# Tuning a nanobody against an acyl-CoA thioester hydrolase

The target, an acyl-CoA thioester hydrolase from Geodermatophilus: MLGLLEDARLAMAAPGAGIILARLEIDYLRQVHYRVSEHLTVSSTITRLGRSSIGMRQDLTQDGELALRADMVLVAFDYAADATSPLTEQQRAHWSQWLVG

The starting binder, a nanobody of 120 residues: QVQLQESGGGLVQAGGSLRLSCAASGSTSSIFMMGWYRQAPGKQRELVAHSFLDGGTRYADSVKGRFTISRDNAKNTVYLQMNSLKPEDTAVYYCNARTVSDEEDGPKYWGQGTQVTVSS

In silico complex, binder last:
């Protein structure tokens, strides 16, 4: 279940890697049933773009019903500087395509 | 506030092993990264290993293949397993925690350090 959320985040990966998960809050709203004919959907949206951070929500839906909601913060991290770094214009443009509100 | 308590340092002969522990307490939900740094006398503090919230790890080149960082979420504790130790690994080892605050950088926290001495 959480692996599906991670796969969706990886599919959204931006050029200039160095985005790491800084915070994760999960609401388990309904039991998810694993079956041969599953109707699972992951929707991912960006809720906020900060200086170095990205707010994201991922919803897992089974058979049209919301089953799990994850709220998270991702941060841009510069490993050479050993510090978070401001989002570049390219990164902002990339993540903005999923921004809501 | 986050408090970090290291343990497990000591004297060991070259080729030996040690396991360091760092227990985090306080406002630990804000921690997105824990890691180990080391400082030998007269040298700058250097990264040894990071452990990220999502389970990812990173290592300094000088310790790859010999050191392993791991985490016990139930105890809010990070470990550094140090194998095939060399005299060059002699240093004070510091636990570090990085936090996020207001969706940006938060304070960094450091332990008091634990001495590791590898005799030749």
């Amino acid at each position: 279940m959480l692996g599906l959320l991670e796969d969706a985040r990886l599919a959204m990966a931006a050029p200039g890697a160095g985005i790491i998960l800084a915070r994760l809050e999960i609401d388990y709203l309904r039991q998810v049933h694993y079956r041969v004919s599953e109707h699972l959907t992951v929707s991912s949206t960006i809720t906020r773009l900060g200086r170095s951070s990205i707010g994201m929500r991922q919803d897992l839906t089974q058979d049209g019903e919301l089953a799990l909601r994850a709220d998270m913060v991702l941060v841009a991290f510069d490993y050479a500087a050993d510090a978070t770094s401001p989002l570049t214009e390219q990164q902002r443009a990339h993540w903005s395509q999923w921004l809501v509100g | 506030q986050v408090q970090l308590q290291e343990s497990g340092g000591g004297l060991v002969q070259a080729g030996g092993s040690l396991r360091l522990s760092c227990a985090a307490s306080g406002s630990t939900s804000s921690i997105f990264m824990m890691g180990w740094y080391r400082q030998a006398p007269g040298k700058q503090r250097e990264l040894v290993a990071h452990s990220f919230l999502d389970g990812g790890t990173r290592y300094a080149d000088s310790v790859k293949g010999r050191f392993t960082i791991s985490r016990d979420n139930a105890k809010n504790t990070v470990y550094l397993q140090m194998n095939s130790l060399k005299p060059e690994d002699t240093a004070v080892y510091y636990c570090n925690a990085r936090t996020v605050s207001d969706e940006e950088d938060g304070p960094k926290y450091w332990g008091q350090g634990t001495q590791v001495t590898v005799s030749s």

The site lies across several target strands and their adjoining loops. It offers nonpolar side chains, including Ile20, Leu21, Ala22, Val75 and Phe77, a turn from Gly50 to Ser52, and charged residues such as Arg48 and Asp82. The nanobody meets it with its binding loops, CDR1, CDR2 and CDR3, and with framework residue Tyr37. Numbering runs sequentially along each chain and follows no antibody scheme.

All structures and binding changes here are computed predictions, not laboratory measurements. Each design is built from the best one so far, the incumbent, and compared with it.

## The loops facing the target's strands and turn

Changing binder Asp54 to Ser and Val100 to Ala leaves the predicted hold on the target looser than at the start. Asp54 originally rests on target Leu21, and Val100 on target Ala22. Shortening both may remove useful packing, but the variant has no reliable pose to inspect, and neither change can be blamed alone. The starting design remains the incumbent.

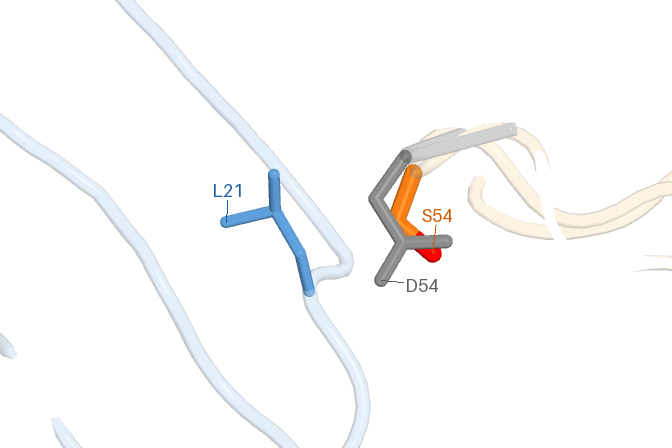
Binder Asp54 to Ser beside target Leu21, with the old side chain in gray, the new one in orange and the target in blue. Only one of the repeated predictions is pictured each time, with dashes for its possible hydrogen bonds; the description keeps to bonds found in a majority of the models.

The design with Ser29 to Arg and Glu104 to Asp is predicted to bind more avidly than the incumbent. Ser29 has no lasting contact, whereas Arg29 forms a salt bridge with target Glu25, albeit near the like charge of target Arg23. Asp104 keeps the glutamate's hydrogen bond to the backbone of target Arg51, packs against that residue and also bonds to target Ser52. The shorter acid may fit the turn better, though the credit cannot be divided. Binder Glu103 meanwhile lets go of target Arg48 and Ser53. Both changes carry forward.

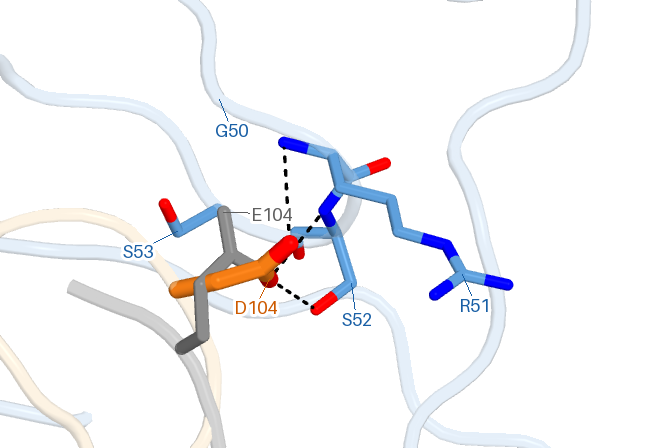
Binder Glu104 to Asp at target Gly50, Arg51, Ser52 and Ser53.

Changing Gly106 to Tyr improves modelled engagement of the target. Glycine makes no steady contact, while tyrosine lies against target Arg51, Ser52, Ser53, Val75 and Thr84 and hydrogen-bonds to the backbone of the serines. A large ring apparently fills unused space, outweighing the contact lost between binder Asp105 and target Thr84. Tyr106 joins the incumbent.

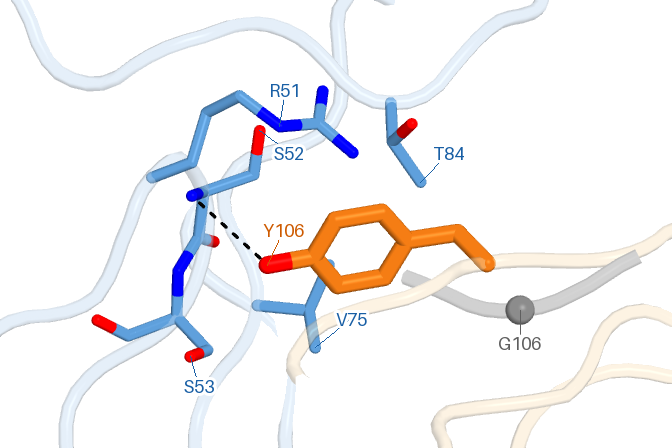
Binder Gly106 to Tyr among target Arg51, Ser52, Ser53, Val75 and Thr84.

## CDR2 at target Tyr79, CDR3 at the turn

When Arg58 to Leu is introduced, predicted binding is greatly weakened. Arginine lies against target Tyr79, which leucine only grazes, so reach may matter more here than a nonpolar surface. The effects also spread: binder His50 and Arg98 lose their packing on target Phe77, although binder Val100 gains contact with target Ala22. Arg58 stays.

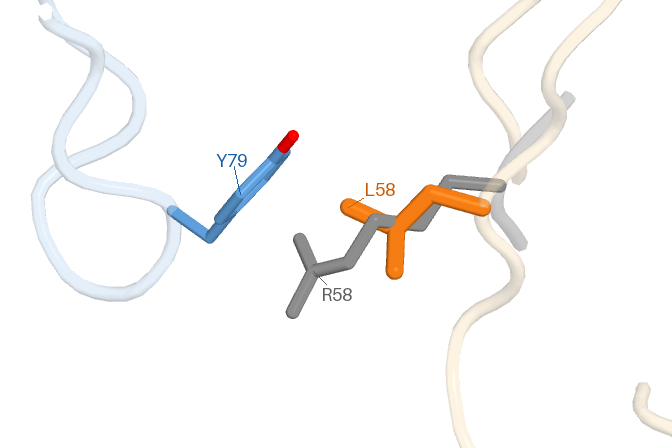
Binder Arg58 to Leu next to target Tyr79.

Following Val100 to Lys, Asp104 to Gln and Tyr106 to Phe, computed affinity falls sharply. In the incumbent, Val100 touches target Val75, while Asp104 and Tyr106 hydrogen-bond around the target's turn. The changes put a charge by a nonpolar surface, replace a short acid with a longer amide and remove a hydroxyl. Any of these could contribute, and the variant cannot be placed with enough confidence to tell. None is kept.

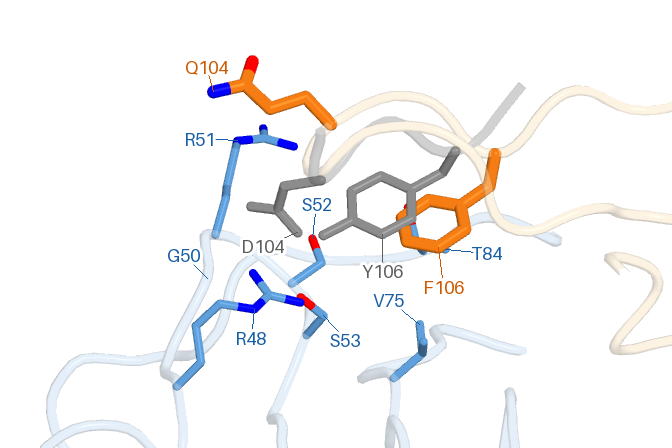
Binder Tyr106 to Phe and Asp104 to Gln near target Gly50 through Ser53, Val75 and Thr84.

Changing Phe52 to Glu leaves the expected hold about as it was. Glutamate still packs against target Ile20 and Tyr79 and adds a hydrogen bond to Tyr79, which perhaps offsets the loss of the ring. With no clear gain, the incumbent keeps Phe52.

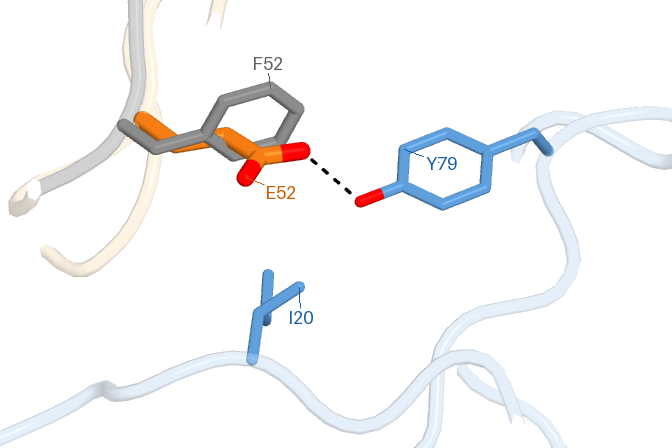
Binder Phe52 to Glu beside target Ile20 and Tyr79.

## CDR3 and CDR1 across the strands

The design combining Met33 to Ile, Glu103 to Phe and Lys108 to Ser is predicted to bind more avidly than the incumbent. Glu103 has no steady partner by now, but Phe103 spreads over target Arg48, Leu49, Gly50, Ser53, Ile54, Gly55 and Val73. Glycines leave the backbone exposed, which can give a flat ring room to settle. Ile33 retains methionine's contact with target Phe77 and adds target Ile20, while position 108 has no stable contact in either form. The new ring is a plausible main contributor, though this design does not isolate it. All three changes carry forward.

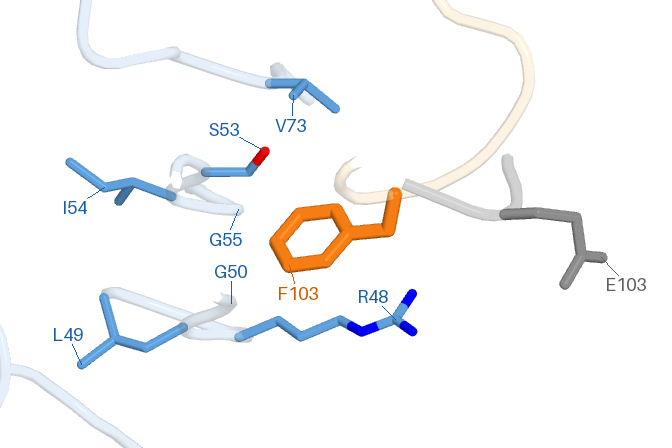
Binder Glu103 to Phe by target Arg48, Gly50, Ser53, Gly55 and Val73, with the old binder laid onto the new pose.

With Thr99 to Val and Val100 to Leu, modelled engagement is comparable to the incumbent's. Neither residue at 99 holds the target. Leu100 extends valine's contact with target Ala22 to target Arg23 and Val73, but binder Phe32 and Arg98 lose some packing. The gains and losses may simply cancel, and neither change is adopted.

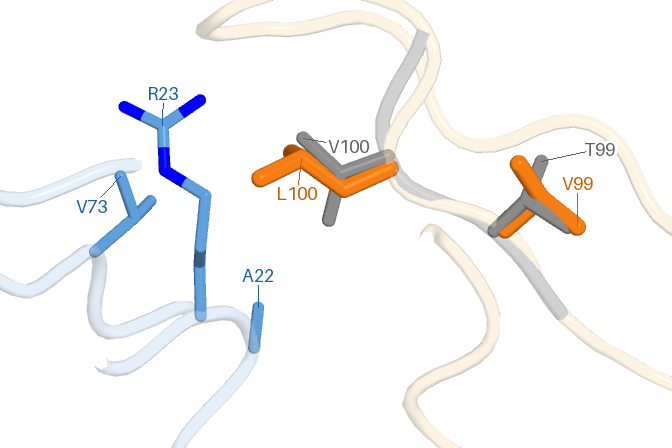
Binder Val100 to Leu and Thr99 to Val, with target Ala22, Arg23 and Val73.

When Tyr106 to Phe is introduced alone, predicted binding is essentially unchanged. The hydrogen bond to target Ser53 goes, but the ring still covers target Val75 and Thr84 and now touches target Ser52. The ring thus seems to matter more than its hydroxyl. This also points to Lys100 or Gln104 as the cause of the earlier sharp fall, although the surrounding binder has since changed. Tyr106 remains.

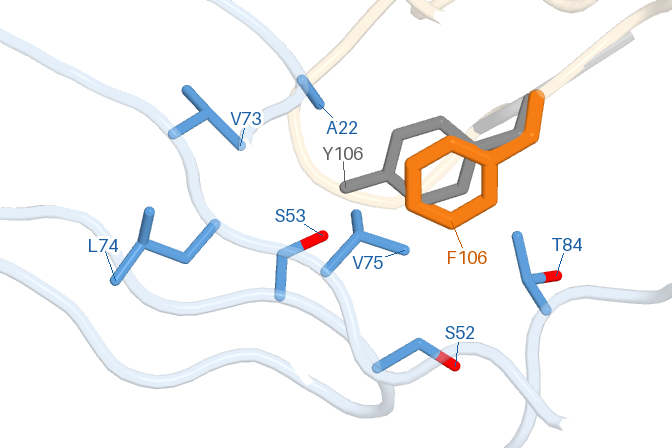
Binder Tyr106 to Phe near target Ser52, Ser53, Val75 and Thr84.

Expected affinity following Arg98 to Leu is maintained. Arginine packs against target Phe77 and Asp82, forming a salt bridge with the aspartate and a hydrogen bond to its backbone. Leucine keeps only the Phe77 contact. A salt bridge can bring little net benefit because its charges must shed water, which may be the case here. The incumbent retains Arg98.

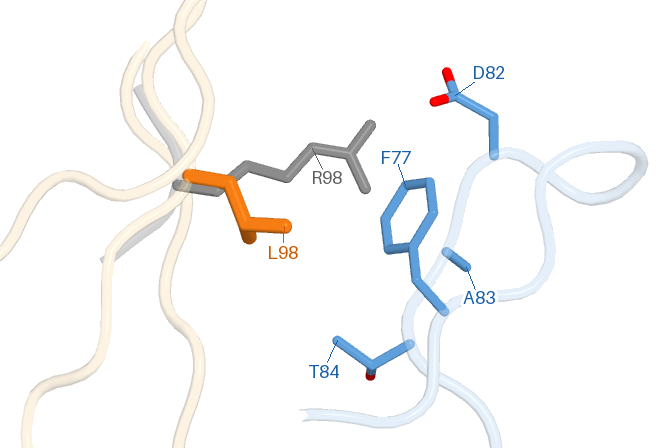
Binder Arg98 to Leu beside target Phe77, Asp82, Ala83 and Thr84.

Changing Ser30 to Ala leaves the computed hold much the same. Neither side chain makes a lasting contact with the target, consistent with a position that contributes little directly. Ser30 stays.

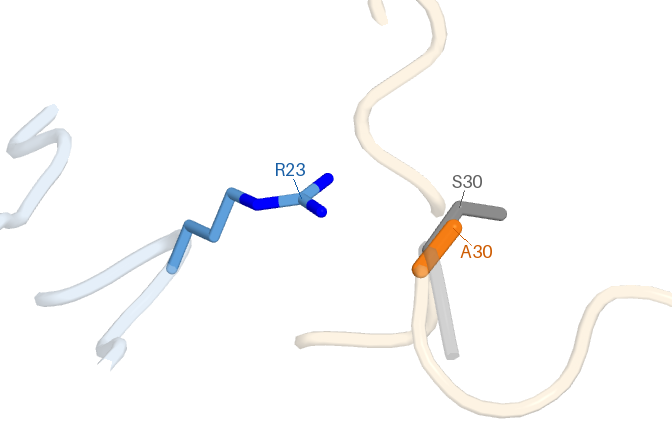
Binder Ser30 to Ala, with target Arg23.

The design with Arg58 to Leu, Arg98 to Asn and Phe103 to Ile is expected to bind less avidly than the incumbent. Leu58 again scarcely reaches target Tyr79, Asn98 gives up target Phe77 and Asp82, and Ile103 keeps only target Arg48 and Ser53 from the ring's broad footprint. Binder Asp102 gains a salt bridge with target Arg48, apparently too little to compensate. Since Leu58 alone is predicted to be damaging in an earlier incumbent, the cost of the other changes is uncertain. All are set aside.

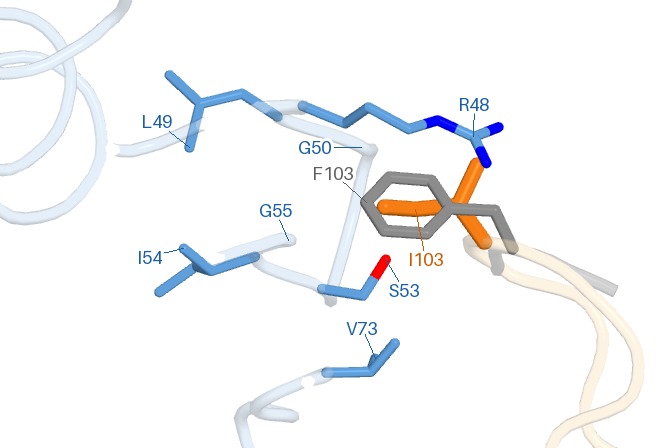
Binder Phe103 to Ile by target Arg48 through Gly50, Ser53 through Gly55, and Val73.

## The nonpolar patch and the neighboring turn

Changing Leu53 to Arg reduces predicted engagement. Leucine sits against target Leu21 and Ala22, whereas arginine only brushes them, and binder Phe32 loses contact with target Val75. A long, charged side chain seems a poor match for this nonpolar patch. Leu53 is retained.

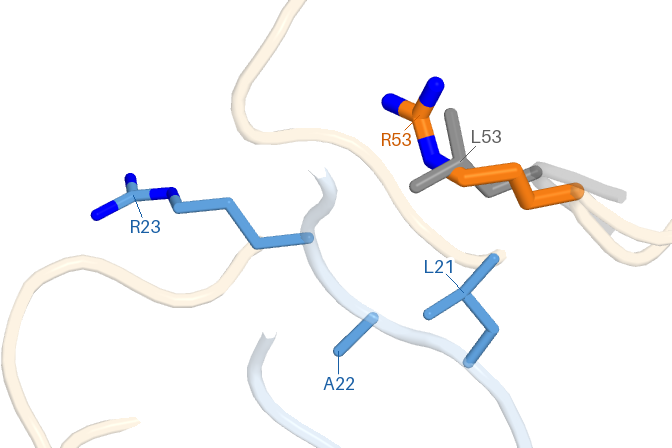
Binder Leu53 to Arg beside target Leu21, Ala22 and Arg23.

When Phe32 to Asn and Asp104 to His are introduced together, modelled binding is much weaker. In the incumbent, Phe32 covers target Ile20, Ala22 and Val75, and Asp104 hydrogen-bonds to the target backbone from Arg51 to Ser53. A small polar residue probably covers the patch poorly, and a bulkier ring may not fit the turn. No dependable pose emerges to support either explanation, and the incumbent stands.

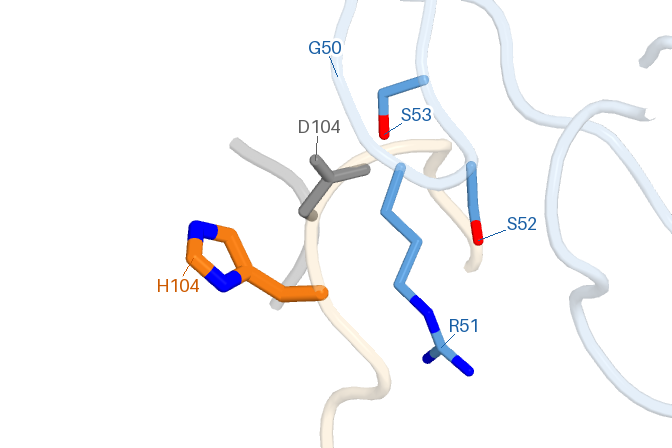
Binder Asp104 to His at target Gly50 through Ser53, with the variant laid onto the earlier design's pose.

Following Arg98 to Gln, Phe103 to Glu and Tyr106 to Thr, predicted affinity decreases. Gln98 keeps only the hydrogen bond to the backbone of target Asp82, Glu103 finds no steady partner, and Thr106 contacts only target Thr84. Binder Tyr37 and His50 also lose their hydrogen bonds to target Asp82. Because position 98 tolerates leucine, the missing rings are the likelier cause, though their effects are not separated. The changes are dropped.

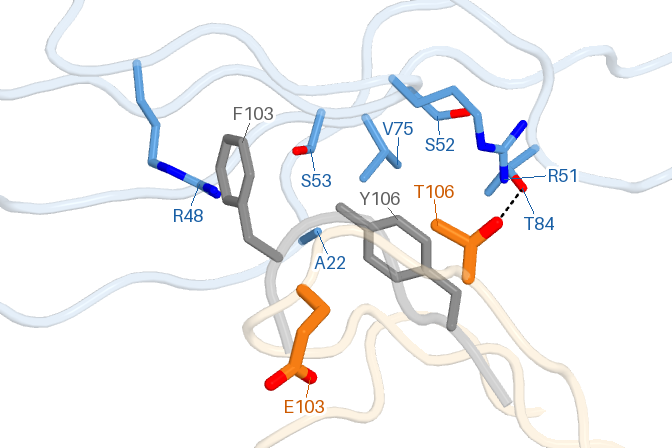
Binder Phe103 to Glu and Tyr106 to Thr near target Arg48, Ser53, Val75 and Thr84.

Changing Phe32 to His leaves the expected hold looser than the incumbent's. Histidine keeps contact with target Ala22 but loses target Ile20 and Val75. Its smaller, more polar ring appears unable to span the nonpolar surface, so Phe32 stays.

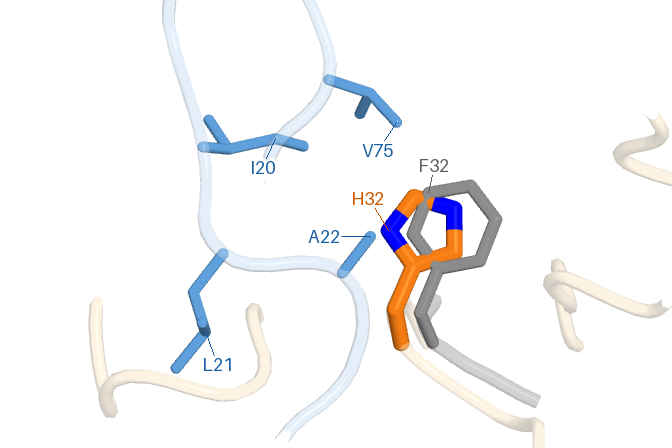
Binder Phe32 to His by target Ile20, Leu21, Ala22 and Val75.

The Phe32 to Tyr design is predicted to bind about as well as the incumbent. Tyrosine preserves the packing against target Ile20, Ala22 and Val75. Set beside histidine, this suggests that a six-membered aromatic ring suits the patch, with the hydroxyl tolerated but adding little. The incumbent is unchanged.

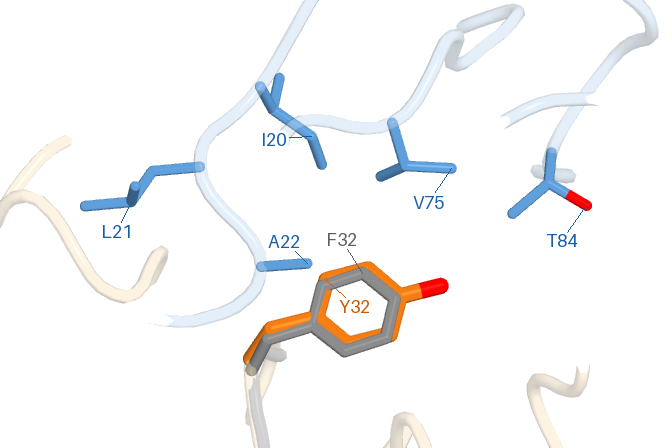
Binder Phe32 to Tyr by target Ile20, Leu21, Ala22, Val75 and Thr84.

## The whole interface

The best design overall carries Ser29 to Arg, Met33 to Ile, Glu103 to Phe, Glu104 to Asp, Gly106 to Tyr and Lys108 to Ser. It is predicted to bind far better than the starting nanobody, with moderate confidence in the modelled interface.

Its sequence: QVQLQESGGGLVQAGGSLRLSCAASGSTRSIFIMGWYRQAPGKQRELVAHSFLDGGTRYADSVKGRFTISRDNAKNTVYLQMNSLKPEDTAVYYCNARTVSDFDDYPSYWGQGTQVTVSS

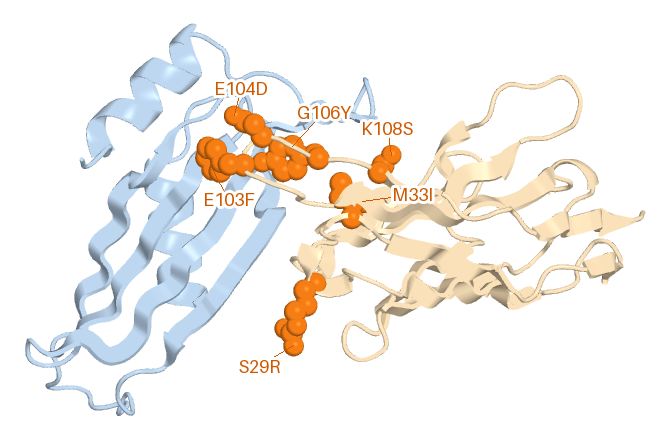
The final complex, with the target in pale blue, the binder in pale orange and the side chains that differ from the start as orange spheres.

The predictions favor a binder that lays aromatic rings across the target's strands. That means Phe or Tyr at binder position 32 over target Ile20, Ala22 and Val75, and Tyr or Phe at 106 over target Val75 and Thr84. They also favor Phe103 on the surface around target Gly55 and a short acid, Asp104, at the target's turn, although the evidence for both comes from combined changes. In CDR2, they favor nonpolar Leu53 against target Leu21 and Ala22, and the long Arg58 against target Tyr79. Binder Ile33, Tyr37 and His50 complete the interface around target Phe77 and Asp82.

Binder positions 30, 52 and 98 each tolerate a substitution, as do 99 and 100 together, without a predicted gain. The changes to avoid are a smaller polar residue at 32, arginine at 53 and leucine at 58. With less certainty, the predictions also argue against removing the rings at 103 and 106, replacing Asp104 with Gln or His, and putting Ala or Lys at 100.